A nanobody against Phi92_gp026, variant by variant

The target is Phi92_gp026: MTVADKMRELAENAELNKAKESLQNIYAYIERAAKDGDREAAIYTLYPTFVKVSLDAEGFSTFIDTETSHYDENFTRIVIRW

The starting nanobody, numbered sequentially along its chain, is: EVQLVESGGGLVQPGGSLTLSCAASGFTISNYLMAWYRQAPGKKRELVAGITVEGKTLYMDSVKGRFTISRDNAKNSVYLQMNSLRAEDTAVYYCATLTKGNRNTFGGPRDMDLWGQGTLVTVSS

Here is the predicted structure of the unmutated complex.
């Protein structure tokens, strides 16, 4: 493994950690919504593919809302139902 | 005691500009995303703009191109520059965050646990 390979691996892990942090924040949003009696939450994330795959695997119904995508910052609105 | 204090609201004519400020105390904003919400009379509070710890910005379609959010971690403050104001922008504007370490995800108002008192913006001839 070259030094460059190691630096690339560190960078990839840093991005994965940010995606995992987004998912953790989204679980907190879901819990707050559920405690209020809601069956749905909407959030904006920079990591839509990772979030959708992860939430679908946990039994949520997720929908990426393309009508509200944000051009210059790449945030994606996701509607999550349970 | 942690708090957020908004300032800069007032009466402005359509097409005018205002800058809102949000000063934080009791904590440093450098590790927190910050957002502006607004609530018009009789309406639900809605997200307007947000800024992540890393400076990524989010704008709702209704304000994109007219409003600019920024942060100044050295002054422990967040700003909302509002240009080309319209009557439908009339609302109480709130600065907010989630103190539980949310850094990169935005949502509805129930997703925030720290709020300022609000500052009124009235756009009227």
């Amino acid at each position: 493994m070259t030094v460059a390979d190691k630096m690339r691996e560190l960078a990839e892990n840093a991005e994965l950690n940010k995606a995992k942090e987004s998912l953790q924040n989204i679980y907190a949003y879901i819990e707050r919504a559920a405690k209020d009696g809601d069956r749905e939450a909407a959030i904006y994330t920079l990591y839509p593919t990772f979030v959708k795959v992860s939430l679908d695997a946990e039994g949520f119904s997720t929908f990426i809302d393309t009508e509200t995508s944000h051009y210059d910052e790449n945030f994606t609105r996701i509607v999550i139902r349970w | 005691e942690v708090q957020l204090v908004e300032s800069g609201g007032g009466l402005v004519q359509p097409g005018g500009s205002l800058t809102l400020s949000c000063a934080a105390s009791g904590f440093t904003i450098s590790n927190y995303l910050m957002a502006w919400y607004r609530q018009a009379p009789g309406k639900k509070r809605e997200l307007v703009a947000g800024i992540t710890v890393e400076g990524k910005t989010l704008y709702m379609d209704s304000v994109k191109g007219r409003f600019t959010i920024s942060r100044d971690n050295a002054k422990n403050s967040v700003y909302l520059q509002m240009n080309s104001l319209r009557a439908e922008d009339t609302a109480v504007y709130y600065c907010a965050t989630l103190t539980k370490g949310n850094r990169n995800t935005f949502g509805g108002p129930r997703d925030m646990d720290l709020w300022g008192q609000g500052t009124l913006v009235t756009v009227s001839s």

All structures and outcomes here are predictions, and none has been checked by experiment.

The first variant combines Asn104→Phe and Arg110→Gly in the binder's CDR3 loop, and it is a far poorer predicted binder than the start. Asn104 hydrogen-bonds to the backbone of target Lys18 and rests against Ser22, whereas the phenyl ring lies against target Lys18, Leu46 and Tyr47. Glycine gives up the arginine's salt bridges to target Asp36 and Asp38. Either change could be responsible.

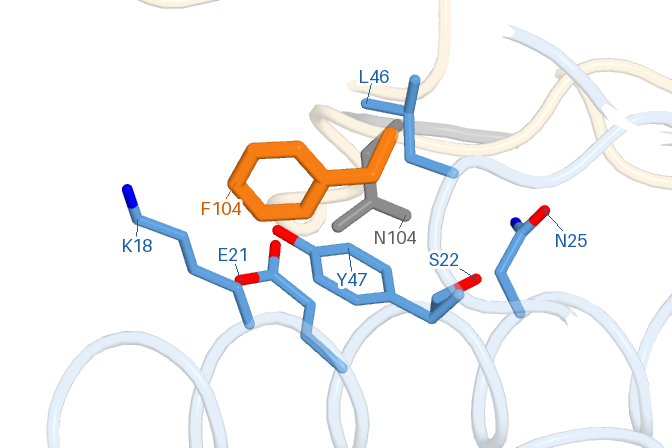
Asn104→Phe is shown near target Lys18, Ser22, Leu46 and Tyr47, with the old side chain gray, the new one orange and target residues blue. The close-ups each come from a single predicted structure, whose polar contacts are dashed; the description keeps to bonds found in a majority of the models.

Arg103→Ser, Thr105→Ser and Arg110→Pro, again made on the starting design, are computed to be unfavorable. Ser103 touches target Asn25 but cannot replace the salt bridge to Glu21. Ser105 stays against target Ile26 while losing hydrogen bonds to Ser22 and Tyr29, and Pro110 exchanges both aspartate salt bridges for contact with target Tyr29. The new packing probably cannot repay so much lost polar bonding.

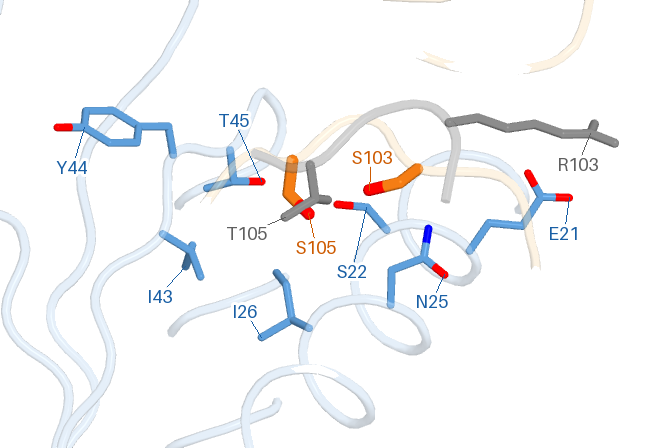
Thr105→Ser and Arg103→Ser appear with target Glu21, Ser22, Asn25 and Ile26.

Glu54→Ser in CDR2, with Arg103→Ser and Gly107→Tyr, gives a much poorer predicted binder. No reliable pose emerges, so only the old contacts offer clues. The serines remove the charges that pair with target Lys18 and Glu21. Gly107 lies close to target Tyr29, Ala42 and Ile43, where a large ring may not fit.

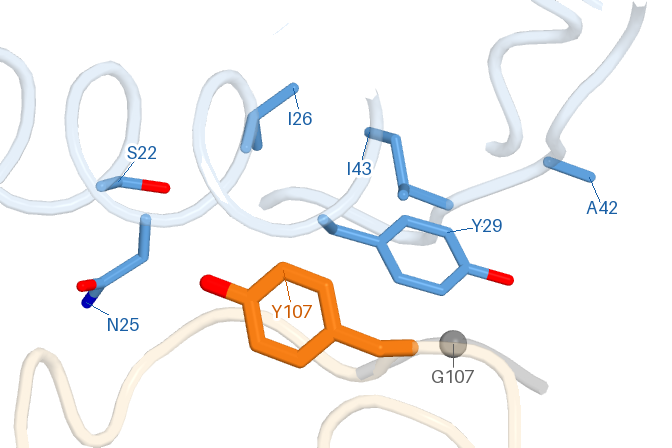
Gly107→Tyr is shown with target Tyr29, Ala42 and Ile43.

The pair Thr105→Ile and Gly108→Phe is computed to be strongly unfavorable, and the binder cannot be placed with confidence. Isoleucine keeps threonine's branched shape but lacks a hydroxyl for target Ser22. Phenylalanine adds bulk where Gly108 only grazes target Ala42, and it may also restrict how the loop bends.

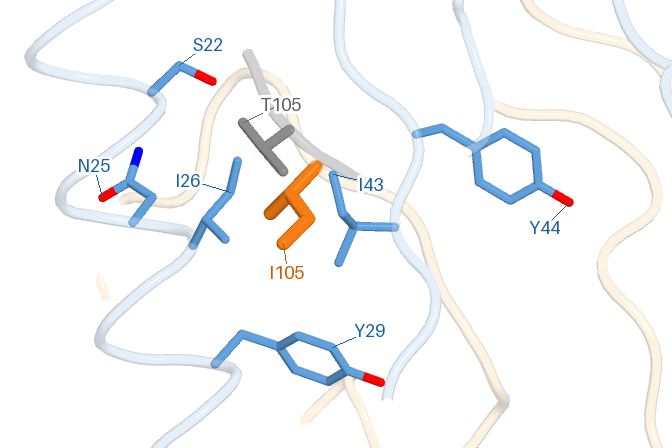
Thr105→Ile is drawn beside target Ser22, Ile26 and Tyr29.

With Glu54→Asp, Leu58→Arg and Gly107→Val, the nanobody is a far poorer predicted binder, with an uncertain pose. Leu58 in CDR2 normally lies against target Tyr44 and Phe75, an aromatic surface well matched to a hydrophobic side chain. Arginine brings a charge there, aspartate shortens the reach toward target Lys18, and valine may crowd the space around position 107.

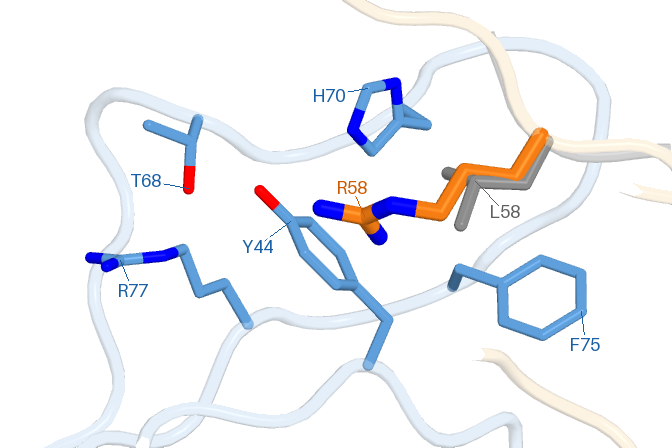
Leu58→Arg is shown near target Tyr44 and Phe75, with the variant laid onto the earlier design's pose.

On its own, Arg110→Gly is computed to be unfavorable. The backbone hydrogen bond to target Arg32 survives, but the packing against Ala33 and the salt bridges to Asp36 and Asp38 disappear. This suggests that the target's acidic pair needs a positive partner. The penalty is smaller than in the first variant, implying that Phe104 adds harm of its own there.

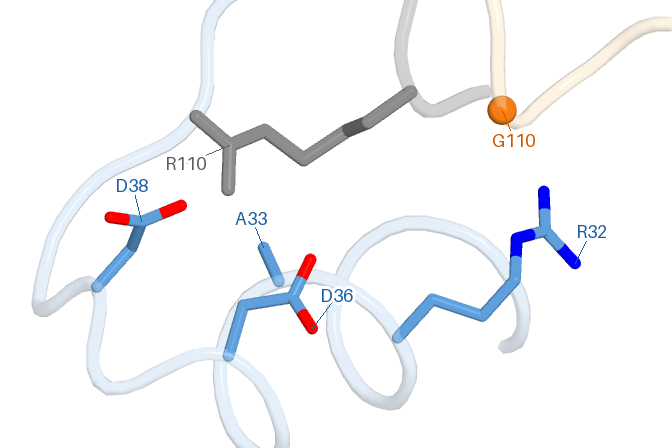
Arg110→Gly appears with target Arg32, Ala33, Asp36 and Asp38.

Lys56→Asn, Leu58→His and Arg110→Glu make a much poorer predicted binder, for which no dependable pose is found. Glutamate would face target Asp36 and Asp38 with a like charge and probably be repelled. The CDR2 mutations also offer less aliphatic surface where Lys56 meets target Leu46 and where Leu58 meets target Tyr44 and Phe75.

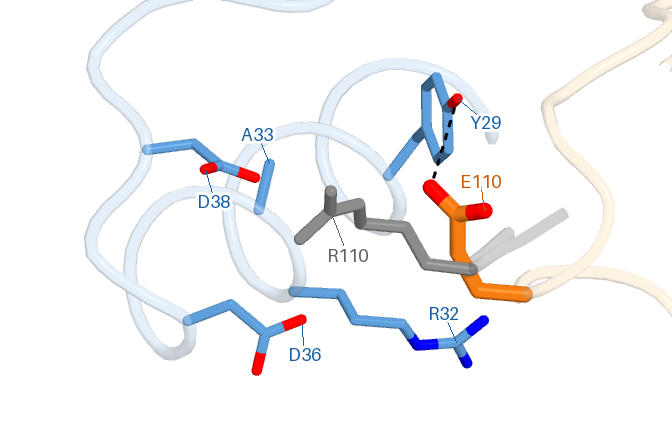
Arg110→Glu is shown with target Arg32, Asp36 and Asp38.

Next come Thr57→Lys and Leu58→Asp, together computed to be highly unfavorable. The pose is again uncertain. Thr57 only brushes target Phe75, so suspicion falls mainly on Asp58, since burying a carboxylate against aromatic rings is costly, although the two mutations are not separated.

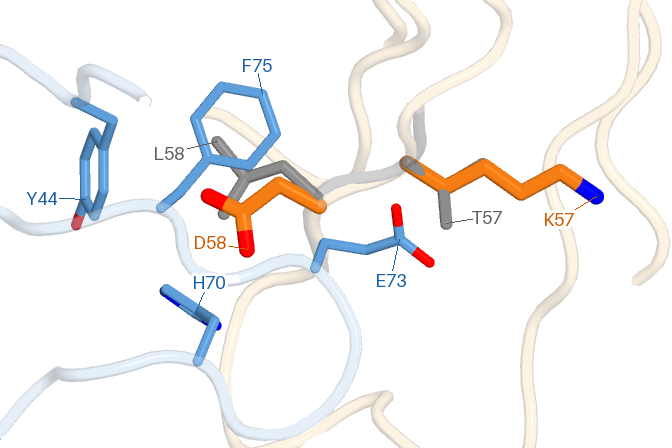
Leu58→Asp and Thr57→Lys are laid onto the earlier design's pose beside target Tyr44 and Phe75.

A variant carrying Thr57→His, Arg103→His and Arg110→Trp is a far poorer predicted binder. His57 stays at the margin, and His103 trades the salt bridge with target Glu21 for a hydrogen bond to Asn25. Trp110 lies against target Tyr29 and Arg32 but offers the aspartates no charge. Binder Lys44 now pairs with target Asp38, while binder Leu47 and Asn104 lose their contacts, which suggests that the whole interface shifts.

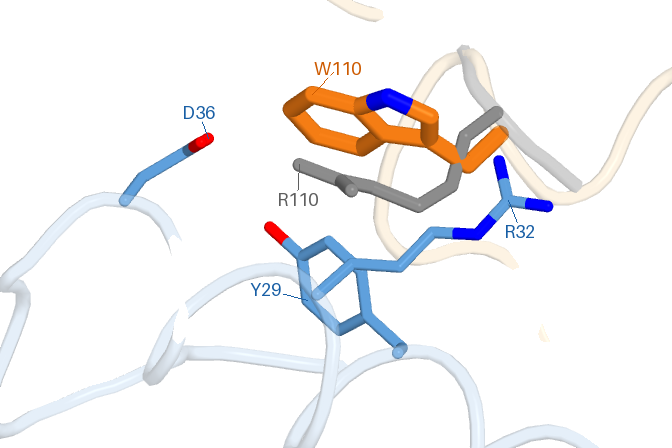
Arg110→Trp is shown with target Tyr29, Arg32 and Asp36, with the old binder laid onto the new pose.

Asn104→Asp with Asp111→His yields a better predicted binder, which replaces the start as the best design so far. Asp104 gives up the bond to the backbone of target Lys18, instead hydrogen-bonding to Ser22 and touching Leu46. His111 keeps the contact with target Tyr29 and adds a backbone hydrogen bond with Arg32. Nearby, binder Gly101 bonds to target Asn25, and binder Phe106 settles against target Tyr44. The loop seems better seated, though the credit belongs to the pair.

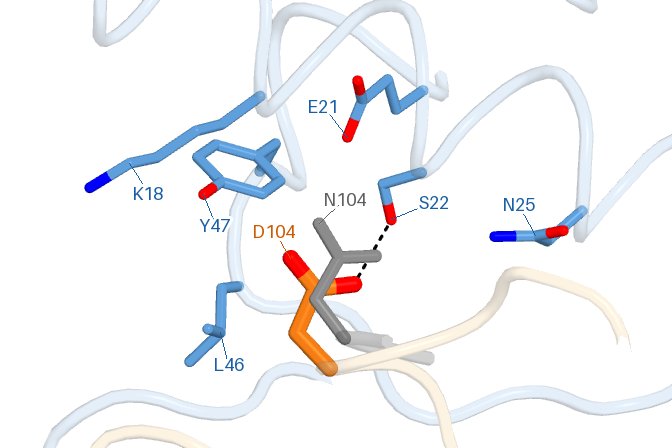
Asn104→Asp is drawn with target Lys18, Ser22 and Leu46.

Added to that design, Leu98→Gln near the start of CDR3 is computed to be favorable and is carried forward. Leucine makes no lasting contact, glutamine only skims target Arg32, and binder Gly108 loses a backbone hydrogen bond to target Tyr29. The contacts do not explain this gain.

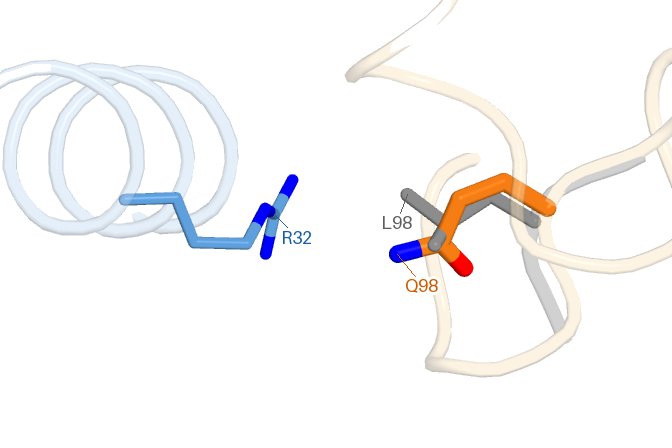
Leu98→Gln appears beside target Arg32.

Leu33→Ala in CDR1, Gly107→Ala and Arg110→Lys produce a better predicted binder, and all three join the best design so far. The methyl group of Ala107 nestles against target Tyr29 and Ile43, plausibly filling a small gap where tyrosine and valine may be too large. Lys110 loses arginine's packing but keeps the salt bridges to target Asp36 and Asp38. Position 33 has no steady contact with the target before or after, and no single mutation can claim the gain.

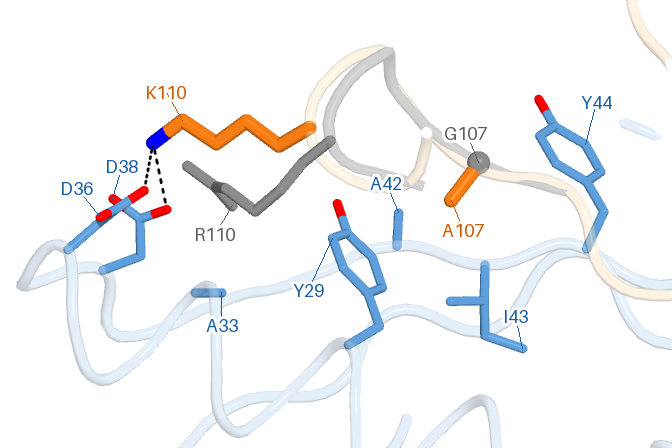
Arg110→Lys and Gly107→Ala are shown with target Tyr29, Asp36, Asp38 and Ile43.

The reversion His111→Asp is computed to be unfavorable, so histidine stays. Aspartate still touches target Tyr29 and even forms a salt bridge with Arg32, but it loses the hydrogen bond to Asn25 and the backbone bond with Arg32. Histidine's combination of contacts is apparently worth more than the extra charge pair.

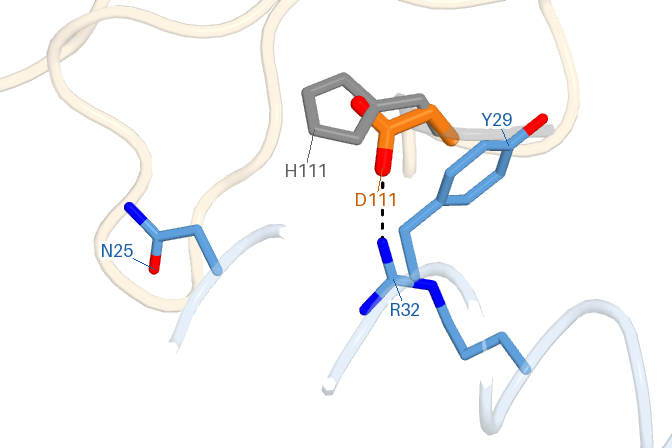
His111→Asp is drawn with target Asn25, Tyr29 and Arg32.

Combining Leu58→Val, Gly101→Asn and Ala107→Arg leaves a much poorer predicted binder without a trustworthy pose. Valine may fall short of target Tyr44 and Phe75, and asparagine adds bulk near target Asn25. Arginine is probably too large for the space that Ala107 occupies beside target Tyr29 and Ile43.

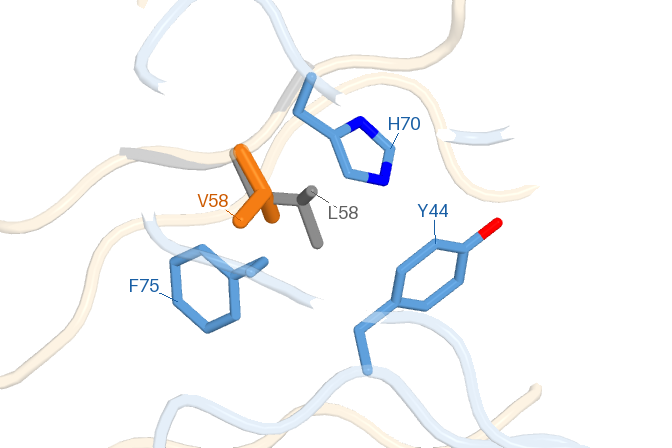
Leu58→Val is laid onto the earlier design's pose next to target Tyr44 and Phe75.

Asn102→Arg and Gly108→Ile are computed to be strongly unfavorable. Arg102 loosens the contact with target Asn25, and Ile108 hardly reaches target Ala42 and Arg77. Although binder Gln98 and Thr105 gain contacts with target Tyr29, binder Ala107, Lys110 and His111 lose their links to target Ile43, Asp36 and Asn25, respectively. The larger side chains seem to displace the loop.

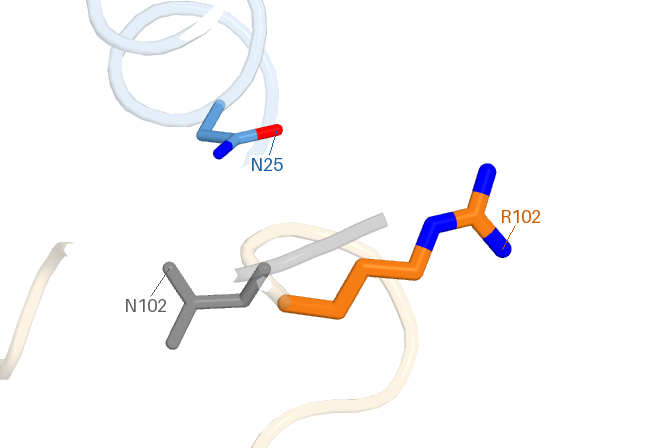
Asn102→Arg appears next to target Asn25.

Thr105→Leu is computed to be about neutral and is not kept. Leucine cannot hydrogen-bond to target Ser22, but it extends the packing from Ile26 to Asn25 and Ile43. Binder Gly101 and Gly108 gain backbone hydrogen bonds, while binder Asn102 and His111 lose their hold on target Asn25. These gains and losses appear to cancel, so the hydroxyl is dispensable here.

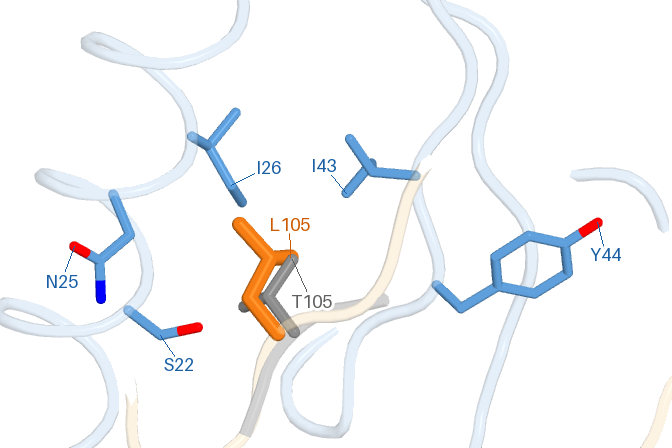
Thr105→Leu is shown with target Ser22, Asn25, Ile26 and Ile43.

With Ala33→Pro and His111→Asn, the result is a poorer predicted binder than the best design so far. Asn111 retains contact with target Tyr29 but neither of histidine's hydrogen bonds, and new contacts from binder Gly108 and Lys110 evidently do not compensate. Pro33 makes no lasting target contact, though it could strain the binder's own backbone.

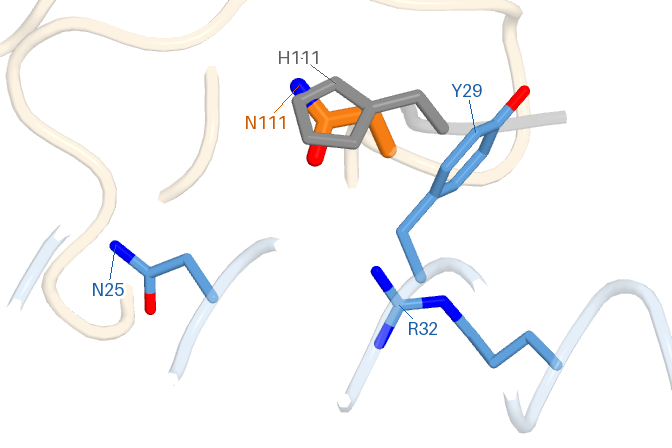
His111→Asn is drawn beside target Asn25, Tyr29 and Arg32.

Gln98→Pro together with Asp104→Asn is computed to be unfavorable. Pro98 loses glutamine's faint contacts, and Asn104 moves its hydrogen bond from target Ser22 back to the backbone of Lys18. Binder Asn102 replaces His111 in bonding to target Asn25, and binder Asp113 gains a salt bridge with target Arg32. The cost could come from the reversion, from proline's rigidity or from both.

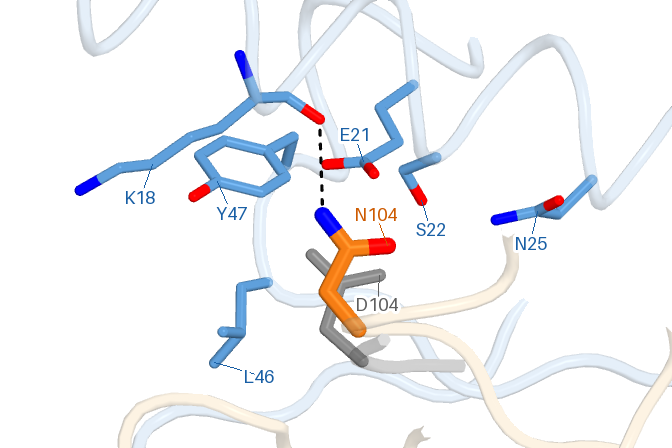
Asp104→Asn appears with target Lys18, Ser22 and Leu46.

The best design overall carries Leu33→Ala, Leu98→Gln, Asn104→Asp, Gly107→Ala, Arg110→Lys and Asp111→His. It is a far better predicted binder than the start, and its interface is modelled with confidence.

Its sequence is: EVQLVESGGGLVQPGGSLTLSCAASGFTISNYAMAWYRQAPGKKRELVAGITVEGKTLYMDSVKGRFTISRDNAKNSVYLQMNSLRAEDTAVYYCATQTKGNRDTFAGPKHMDLWGQGTLVTVSS

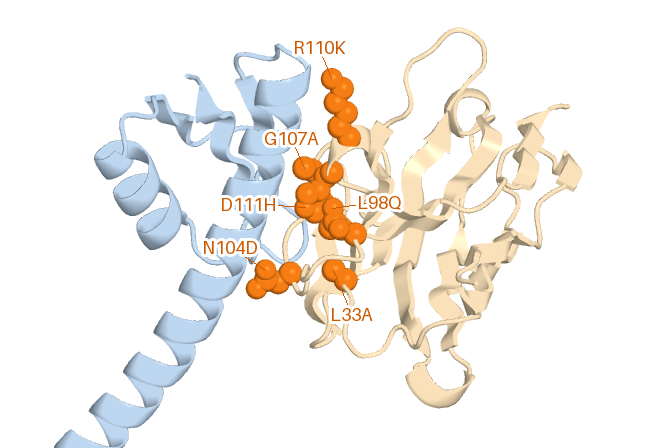
The whole final complex is shown with the target pale blue, the binder pale orange and the side chains that differ from the start as orange spheres.

Against this target, the predictions favor a CDR3 that pairs charges and fits closely. Binder position 110 needs a positive side chain, lysine or arginine, for target Asp36 and Asp38. Histidine is preferred at 111, where it engages target Asn25, Tyr29 and Arg32. Aspartate at 104, bonded to target Ser22, and alanine at 107, against target Tyr29 and Ile43, both belong to favorable combinations, though neither is tested alone. Position 105 accepts threonine or leucine against target Ile26, and glutamine is favored over leucine at 98 for reasons that remain unclear.

The favored design also keeps binder Phe106, which pairs its backbone with target Tyr44 and lies against Phe75. Binder Leu47, Thr52, Leu58 and Met60 cover that same aromatic patch, and binder Glu54 pairs with target Lys18. The predictions argue against removing the positive charge at 110. On the weaker evidence of combined mutations, they also argue against replacing Leu58, placing an aromatic ring at 104, or putting bulky side chains at 107 and 108.